The target was an archaeal protein containing a CopG-type ribbon-helix-helix domain. Its binding site comprised helical surfaces and adjoining loops, mixing hydrophobic and charged side chains. All structures, and all judgments of whether a change strengthened, weakened or maintained binding, came from computation rather than measurement.

Target sequence: MGKTITTRLPDDMVEEIERIAEIEKLDKSSVIRRLLNKAIPEWKLEYSLKLYQDKKVSIGKAAELSSISIWEFMEKLSQHKIPINYNLEDLENDLNLVKNL

Starting nanobody sequence: QVQLQQSGGGLVQAGGSLRLSCAASGRTETILMMGWFRQAPGKEREFVGGIFLRVSYATYADSVRGRFTISRDDAKATVYLQMNSLKPEDTAVYYCATMVLSRDGDPFLGVTIWGQGTQVTVSS

This is the structural model for those sequences.
């Protein structure tokens, strides 16, 4: 089952949620859940990219924090033009460790 | 420079199988990983699966795990996507994607190169 979270939203945001609900033929709760289901992964990726770029986490930890594979996380690094911040041999050693778990 | 040539694809009934290939040419020693994305009409391109070539580590999207397998032919710089137990929702244009490394050391930047795409259509 779920848990309830209560918040007061600005009037213009409520109007947009109501408009989306009308367009998609959904109730407001479903619209909110759908928007959050999209927004939370985006936030986790942005957070993980920042931590990785700032050298606070390994590439494996960053992928874990963003809930995507290491392959996908490296593709995101390419898209954002963020260098892989250790040499190729170290990366291969890390991948061999993950492969053998 | 690296160039990609895709082949395979086509029309198949649900439950069937197809095998896609992606052949790399040029400076293939710069390739770190190769993989596959797909894009259905009206949807964003999504990850299907990929392999890190030097350690033979493959990973897959949850939607295809257990049904799709990536393999490679080192002699030809070619990777294959074996697609089994195909479903109508697998219908998409499939793109080979490869990440190549800039050659000037640490840290290094990955650059993604895309294949031309191949249509896979799964009928019910």
């Amino acid at each position: 089952m779920g848990k309830t979270i209560t918040t007061r939203l600005p009037d213009d945001m409520v109007e947009e949620i109501e408009r989306i609900a009308e367009i998609e033929k959904l109730d407001k709760s479903s619209v909110i859940r759908r928007l959050l289901n999209k927004a939370i992964p985006e936030w986790k990726l942005e957070y993980s990219l920042k931590l990785y770029q700032d050298k606070k986490v390994s590439i494996g930890k960053a992928a874990e924090l963003s809930s995507i594979s290491i392959w996908e996380f490296m593709e995101k690094l390419s898209q954002h033009k963020i260098p892989i911040n250790y040499n190729l041999e170290d990366l291969e050693n890390d991948l061999n460790l993950v492969k053998n778990l | 420079q690296v160039q990609l040539q895709q082949s395979g694809g086509g029309l198949v009934q649900a439950g069937g199988s197809l095998r896609l290939s992606c052949a790399a040419s040029g400076r293939t020693e710069t390739i770190l990983m190769m993989g596959w994305f797909r894009q259905a009409p009206g949807k964003e391109r999504e990850f299907v699966g990929g392999i890190f070539l030097r350690v033979s580590y493959a990973t897959y999207a949850d939607s295809v795990r257990g049904r799709f397998t990536i393999s490679r032919d080192d002699a030809k710089a070619t990777v294959y996507l074996q697609m089994n137990s195909l479903k109508p929702e697998d219908t998409a244009v499939y793109y080979c994607a490869t990440m190549v490394l800039s050659r000037d050391g640490d840290p290094f930047l990955g650059v993604t190169i895309w294949g031309q795409g191949t249509q896979v259509t799964v009928s019910s």

Numbering runs sequentially along each chain, not by an antibody scheme, and residues belong to the nanobody unless assigned to the target. Initially, CDR1 and framework residues lay against target Trp71, CDR2 reached along the target helix bearing Glu92 and Leu95, and CDR3 followed the target loop around Ile84. Each variant was built from, and compared with, the best design so far, termed the working design.

The first variant combined Phe108Leu and Leu109Tyr in CDR3. Phe108 had packed against target Ile84 and Leu88, and Leu109 against target Lys81. The modelled interface improved, and both substitutions were kept. Leu108 preserved a backbone hydrogen bond with target Ile84, while Tyr109 only grazed target Ser78 and Ile84. These contacts did not explain the gain.

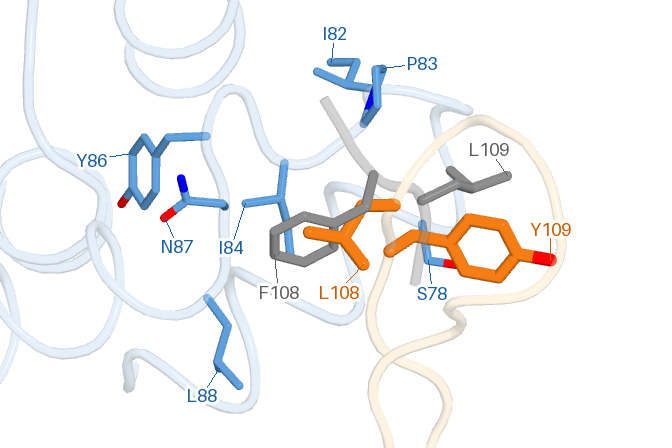
Phe108Leu and Leu109Tyr near target Ser78, Ile84 and Leu88, with old side chains gray, new ones orange and target residues blue. Here and below, any dashes link polar atoms that lie close in one sampled model; the discussion ignores those that don't recur across predictions.

Met99Leu altered a CDR3 residue resting on target Trp71 and Met74. It scored far below the working design and gave no reliable binding pose. Branched leucine may have fitted these particular surroundings less readily than flexible methionine.

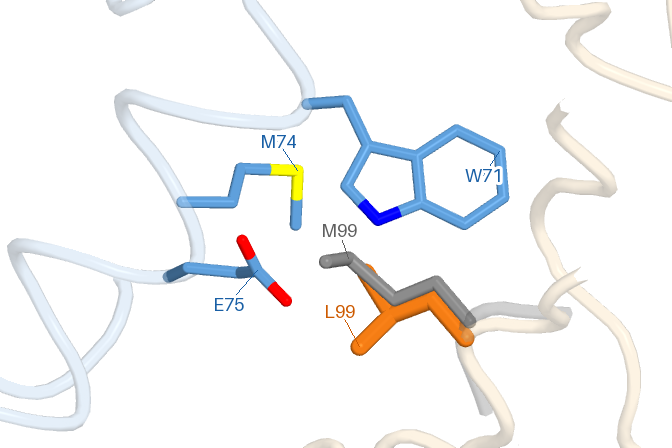
Met99Leu overlaid on the earlier pose, with target Trp71, Met74 and Glu75.

Tyr109Asn replaced the ring that brushed target Ser78 and Ile84. The substitution was predicted to diminish binding sharply, and the complex could not be modelled with confidence. A small polar amide probably offered too little hydrophobic surface for this loop.

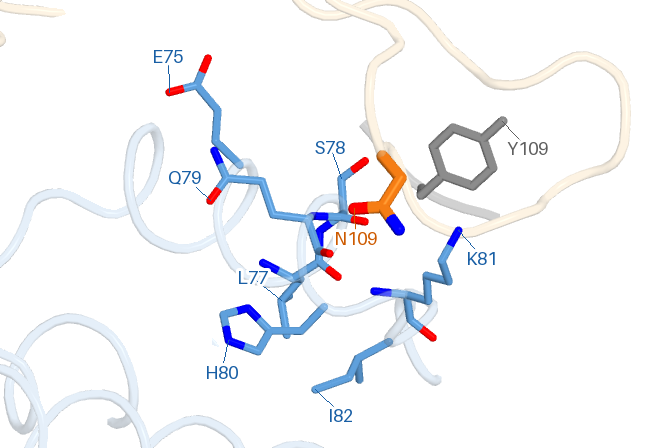
Tyr109Asn overlaid on the earlier pose, near target Ser78, Lys81 and Ile82.

Thr112, in CDR3, hydrogen-bonded to target Trp71 and Glu75 before the substitution Thr112Tyr. The change was expected to hurt, and left the pose uncertain. A bulky ring may have been unable to reproduce threonine's short-range polar contacts.

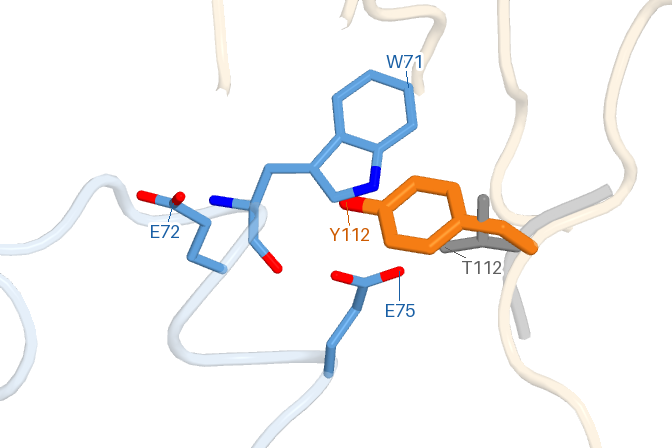
Thr112Tyr overlaid on the earlier pose, with target Trp71, Glu72 and Glu75.

Thr98Val and Thr112Asp together changed a CDR3 residue at the edge of target Trp71 and the hydrogen-bond partner of target Glu75. The modelled interface deteriorated severely, leaving no dependable pose. Aspartate might have repelled that glutamate, although the two effects could not be separated.

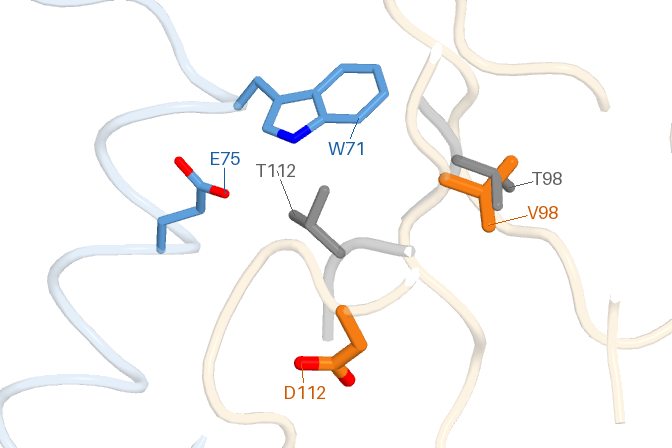
Thr98Val and Thr112Asp overlaid on the earlier pose, with target Trp71 and Glu75.

Thr98Trp enlarged the same threonine that skimmed target Trp71. This variant scored far below the working design, without a credible placement on the target. The position may depend on threonine's particular shape and hydroxyl, which an indole would not mimic.

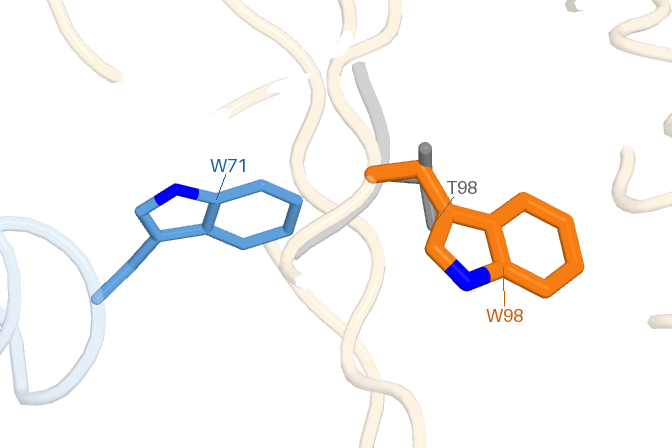
Thr98Trp overlaid on the earlier pose, with target Trp71.

Leu32Tyr was paired with Tyr109Thr. Leu32, in CDR1, had packed against target Met74 and Leu91, while Tyr109 lightly touched target Ser78 and Ile84. A large loss of binding was predicted, and the pose was unresolved. Another small polar residue at 109 was a plausible cause, but Tyr32 could also have contributed.

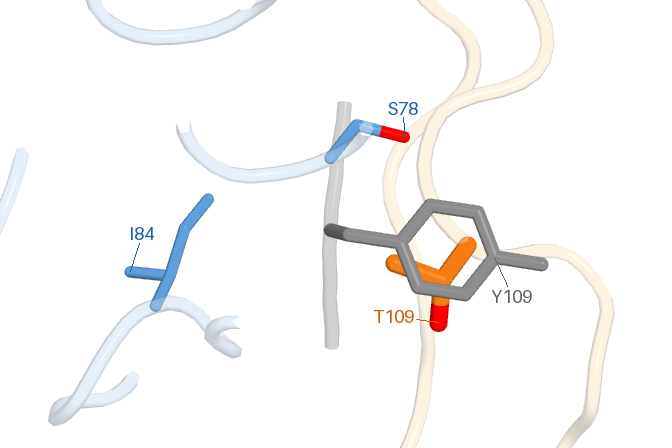
Tyr109Thr overlaid on the earlier pose, with target Ser78 and Ile84.

Gly35Val and Thr112Phe added bulk at a CDR1 glycine just reaching target Trp71 and at the threonine bonded to target Trp71 and Glu75. The pair was expected to hurt considerably, and no trustworthy pose emerged. Phenylalanine lacks threonine's hydroxyl, and either substitution might have crowded the target tryptophan.

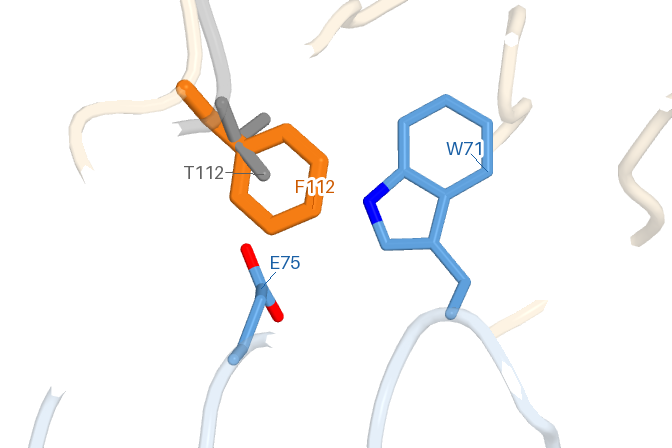
Thr112Phe overlaid on the earlier pose, with target Trp71 and Glu75.

Tyr57Leu and Thr98Asn replaced a CDR2 ring lying on target Lys99 and the threonine bordering target Trp71. The modelled interface deteriorated greatly, with no reliable arrangement of the chains. Loss of aromatic packing along the lysine or disturbance at 98 could have been responsible.

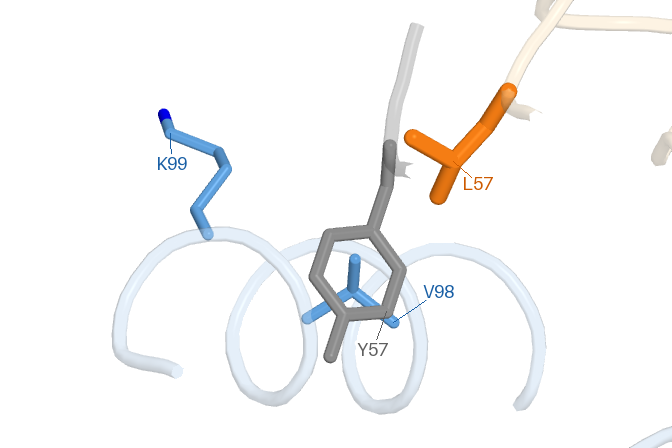
Tyr57Leu with target Val98 and Lys99.

Thr30Ser and Gly110Ile changed a CDR1 residue without persistent target contact and a CDR3 glycine that grazed target Ser78 and Ile84. Together they were predicted to boost binding, and both entered the working design. Ile110 packed against target Met74, Ser78 and Ile84, with a backbone hydrogen bond to that serine, and Phe52 gained contact with target Trp71 and Met74. Ser30 still made no steady contact, so filling a hydrophobic gap at 110 was the likelier explanation, though it was not tested alone.

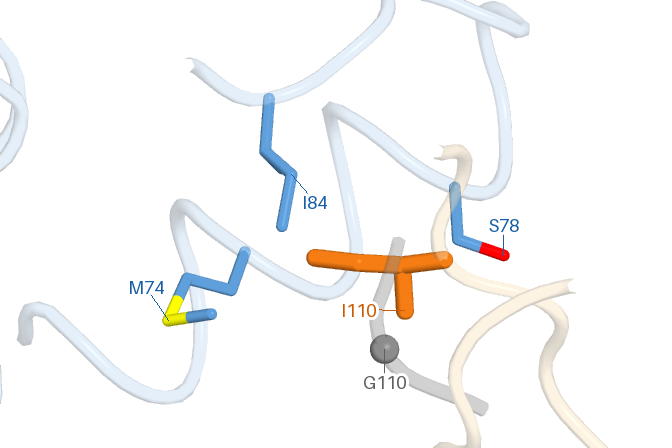
Gly110Ile with target Met74, Ser78 and Ile84.

Leu108Pro and Ile110His altered two residues packed against target Ile84, the first also bonded to its backbone. The variant scored far below the working design and could not be confidently positioned. Proline lacks a backbone amide hydrogen and histidine is more polar than isoleucine, so either might have disrupted the contact with this loop.

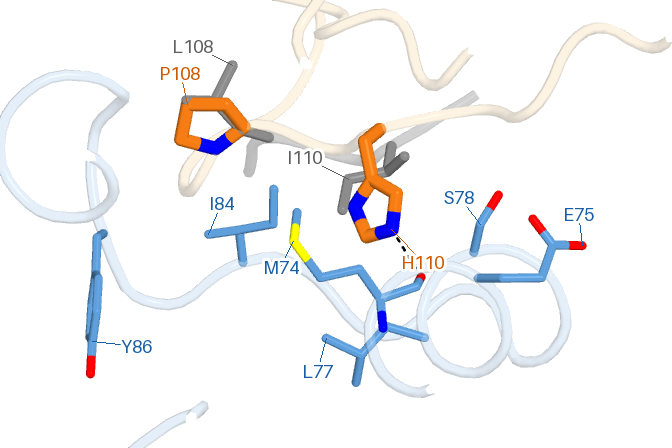
Leu108Pro and Ile110His with target Met74, Ser78 and Ile84.

Thr59Ser shortened a CDR2 residue marginally touching target Ser69 and Trp71, while Leu108Phe restored the original ring beside target Ile84. The modelled interface deteriorated. Ser59 nevertheless hydrogen-bonded to target Trp71, and Phe108 retained both packing and backbone bonding with target Ile84, so the contacts offered no clear cause.

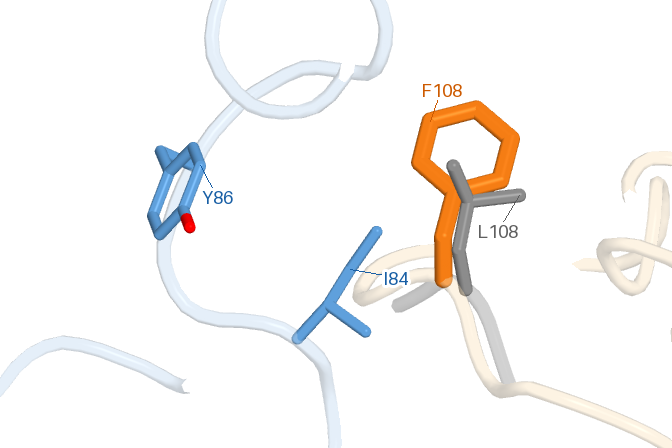
Leu108Phe with target Ile84 and Tyr86.

Ala97Val enlarged a residue at the base of CDR3 that scarcely reached target Trp71. It was expected to help and was carried forward. Val97 packed against the tryptophan, which also gained hydrogen bonds to the backbones of Met34 and Ile51. The added methyl groups probably seated the indole more snugly.

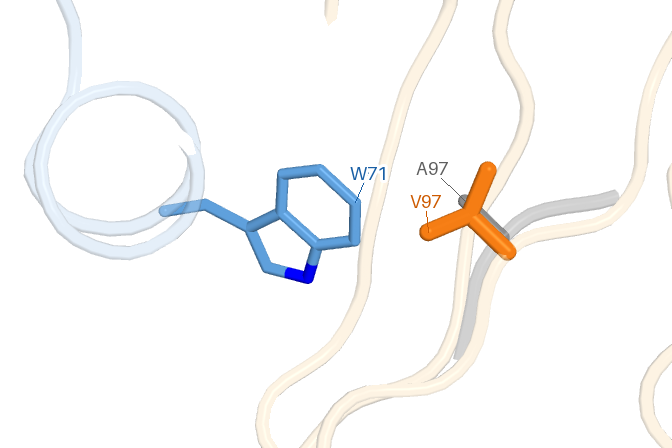
Ala97Val with target Trp71.

Met33Gly removed a CDR1 side chain packed against target Trp71 and Met74. This variant scored above the working design and replaced it. Gly33 made only slight contact with the tryptophan, and the Met34 hydrogen bond was lost, but Met99 gained packing against target Met74. Removing the side chain may have relieved crowding and let neighboring residues settle closer.

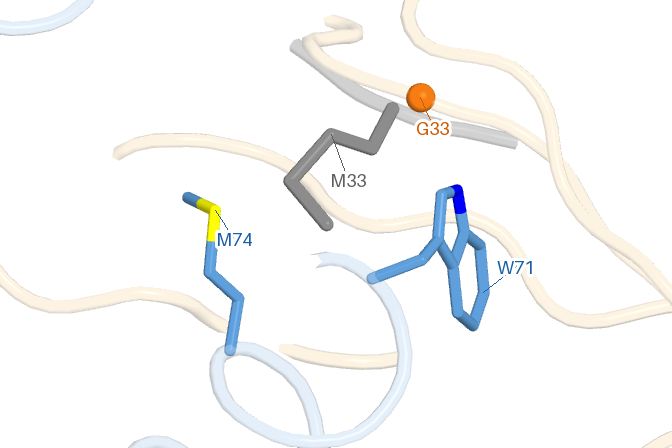
Met33Gly with target Trp71 and Met74.

Tyr109Phe removed the hydroxyl from a ring that by then lay against target Lys81, Ile82 and Pro83. Predicted binding was essentially unchanged, and tyrosine was retained. Phenylalanine made the same contacts, suggesting that the ring mattered more than its hydroxyl.

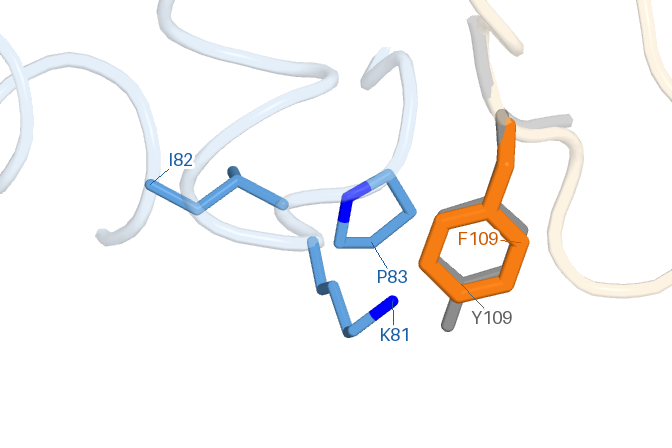
Tyr109Phe with target Lys81, Ile82 and Pro83.

Gly35Trp and Tyr57Glu changed the glycine bordering target Trp71 and the ring packed against target Val98 and Lys99. The combination was predicted to diminish binding. Trp35 packed against target Trp71, but Phe47 lost its contact there, and the salt bridge from Glu44 to target Lys38 disappeared. Glu57 made no lasting contact despite its charge being complementary to target Lys99. Displaced framework contacts and lost aromatic packing were both possible causes.

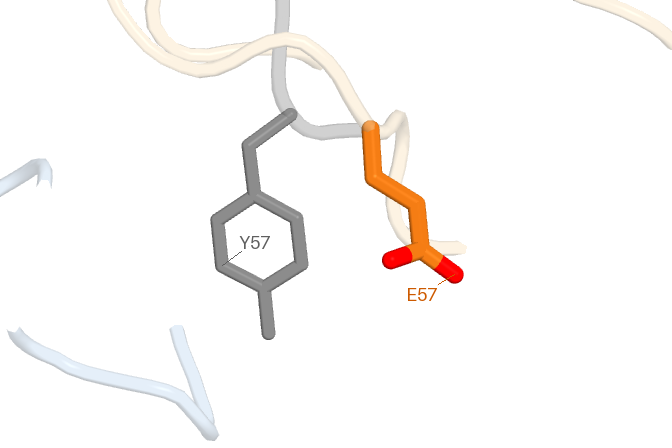
Tyr57Glu, with the old binder overlaid on the new pose and no target residue close enough to draw.

Leu108Met changed the side chain packed against target Ile84. The variant scored about level with the working design, which kept leucine. Methionine preserved the packing and backbone hydrogen bond and also reached target Asn87, suggesting that either aliphatic side chain served here.

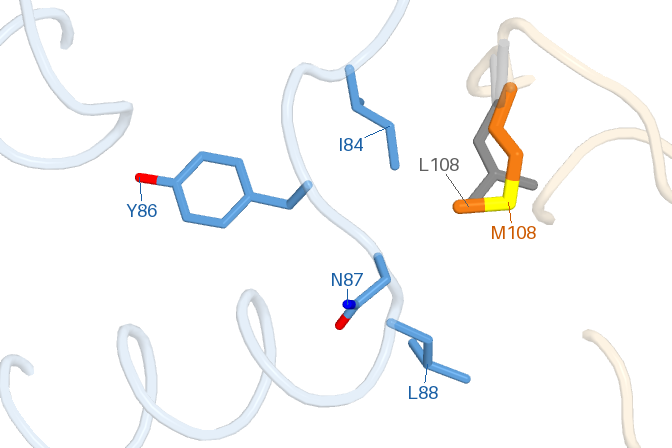
Leu108Met with target Ile84, Tyr86, Asn87 and Leu88.

Met99Leu was tested again in the updated working design, where Met99 packed against target Trp71 and Met74. This time it was expected neither to help nor to hurt, and methionine stayed. Leucine held both contacts and added target Glu75. The intervening substitutions may have made room for it, or stabilized the interface enough to tolerate it.

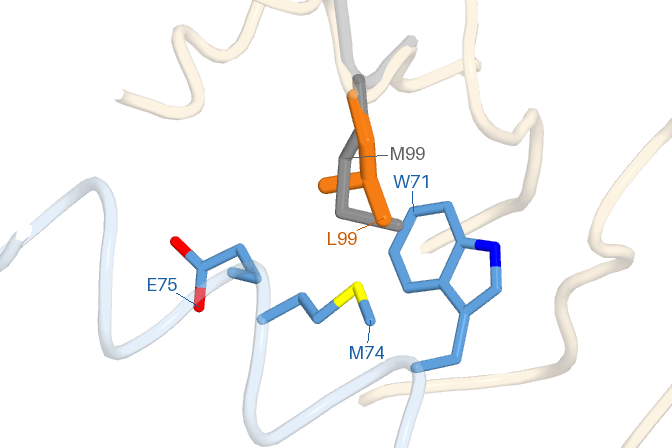
Met99Leu with target Trp71, Met74 and Glu75.

The best design overall carried Thr30Ser, Met33Gly, Ala97Val, Phe108Leu, Leu109Tyr and Gly110Ile. It scored far above the starting nanobody, although its predicted interface was only moderately confident.

Final nanobody sequence: QVQLQQSGGGLVQAGGSLRLSCAASGRTESILGMGWFRQAPGKEREFVGGIFLRVSYATYADSVRGRFTISRDDAKATVYLQMNSLKPEDTAVYYCVTMVLSRDGDPLYIVTIWGQGTQVTVSS

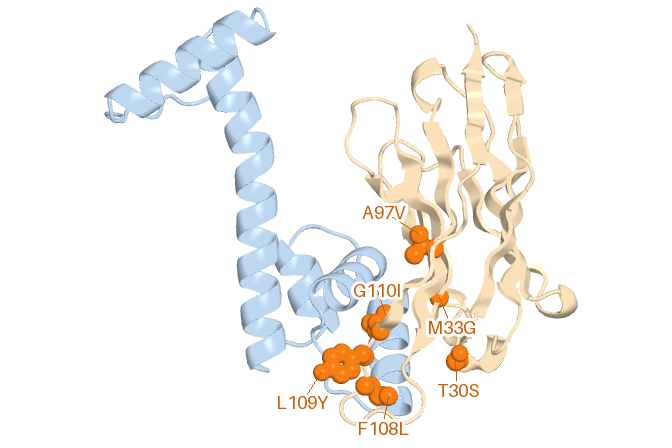
The final complex, with the target pale blue, the nanobody pale orange and side chains differing from the start shown as orange spheres.

The predictions favored a close-fitting hydrophobic enclosure for target Trp71, formed by Phe37, Phe47, Phe52, Val97 and Met99, with glycine preferred over methionine at 33. Along the target surface from Met74 to Ile84, they favored an aliphatic residue at 108 with its backbone free to hydrogen-bond, an aromatic ring at 109 and isoleucine at 110. The best model also placed Tyr57 against target Val98 and Lys99, with salt bridges from Arg54 to target Glu92 and from Glu44 to target Lys38.

The predictions disfavored small polar residues at 109 and every tested replacement of Thr98 or Thr112. Variants that enlarged Gly35, removed the ring at 57 or combined Pro108 with His110 also scored lower, although only paired substitutions supported those cautions. At 99, methionine was the safer choice, because leucine was tolerated only after other positions had changed.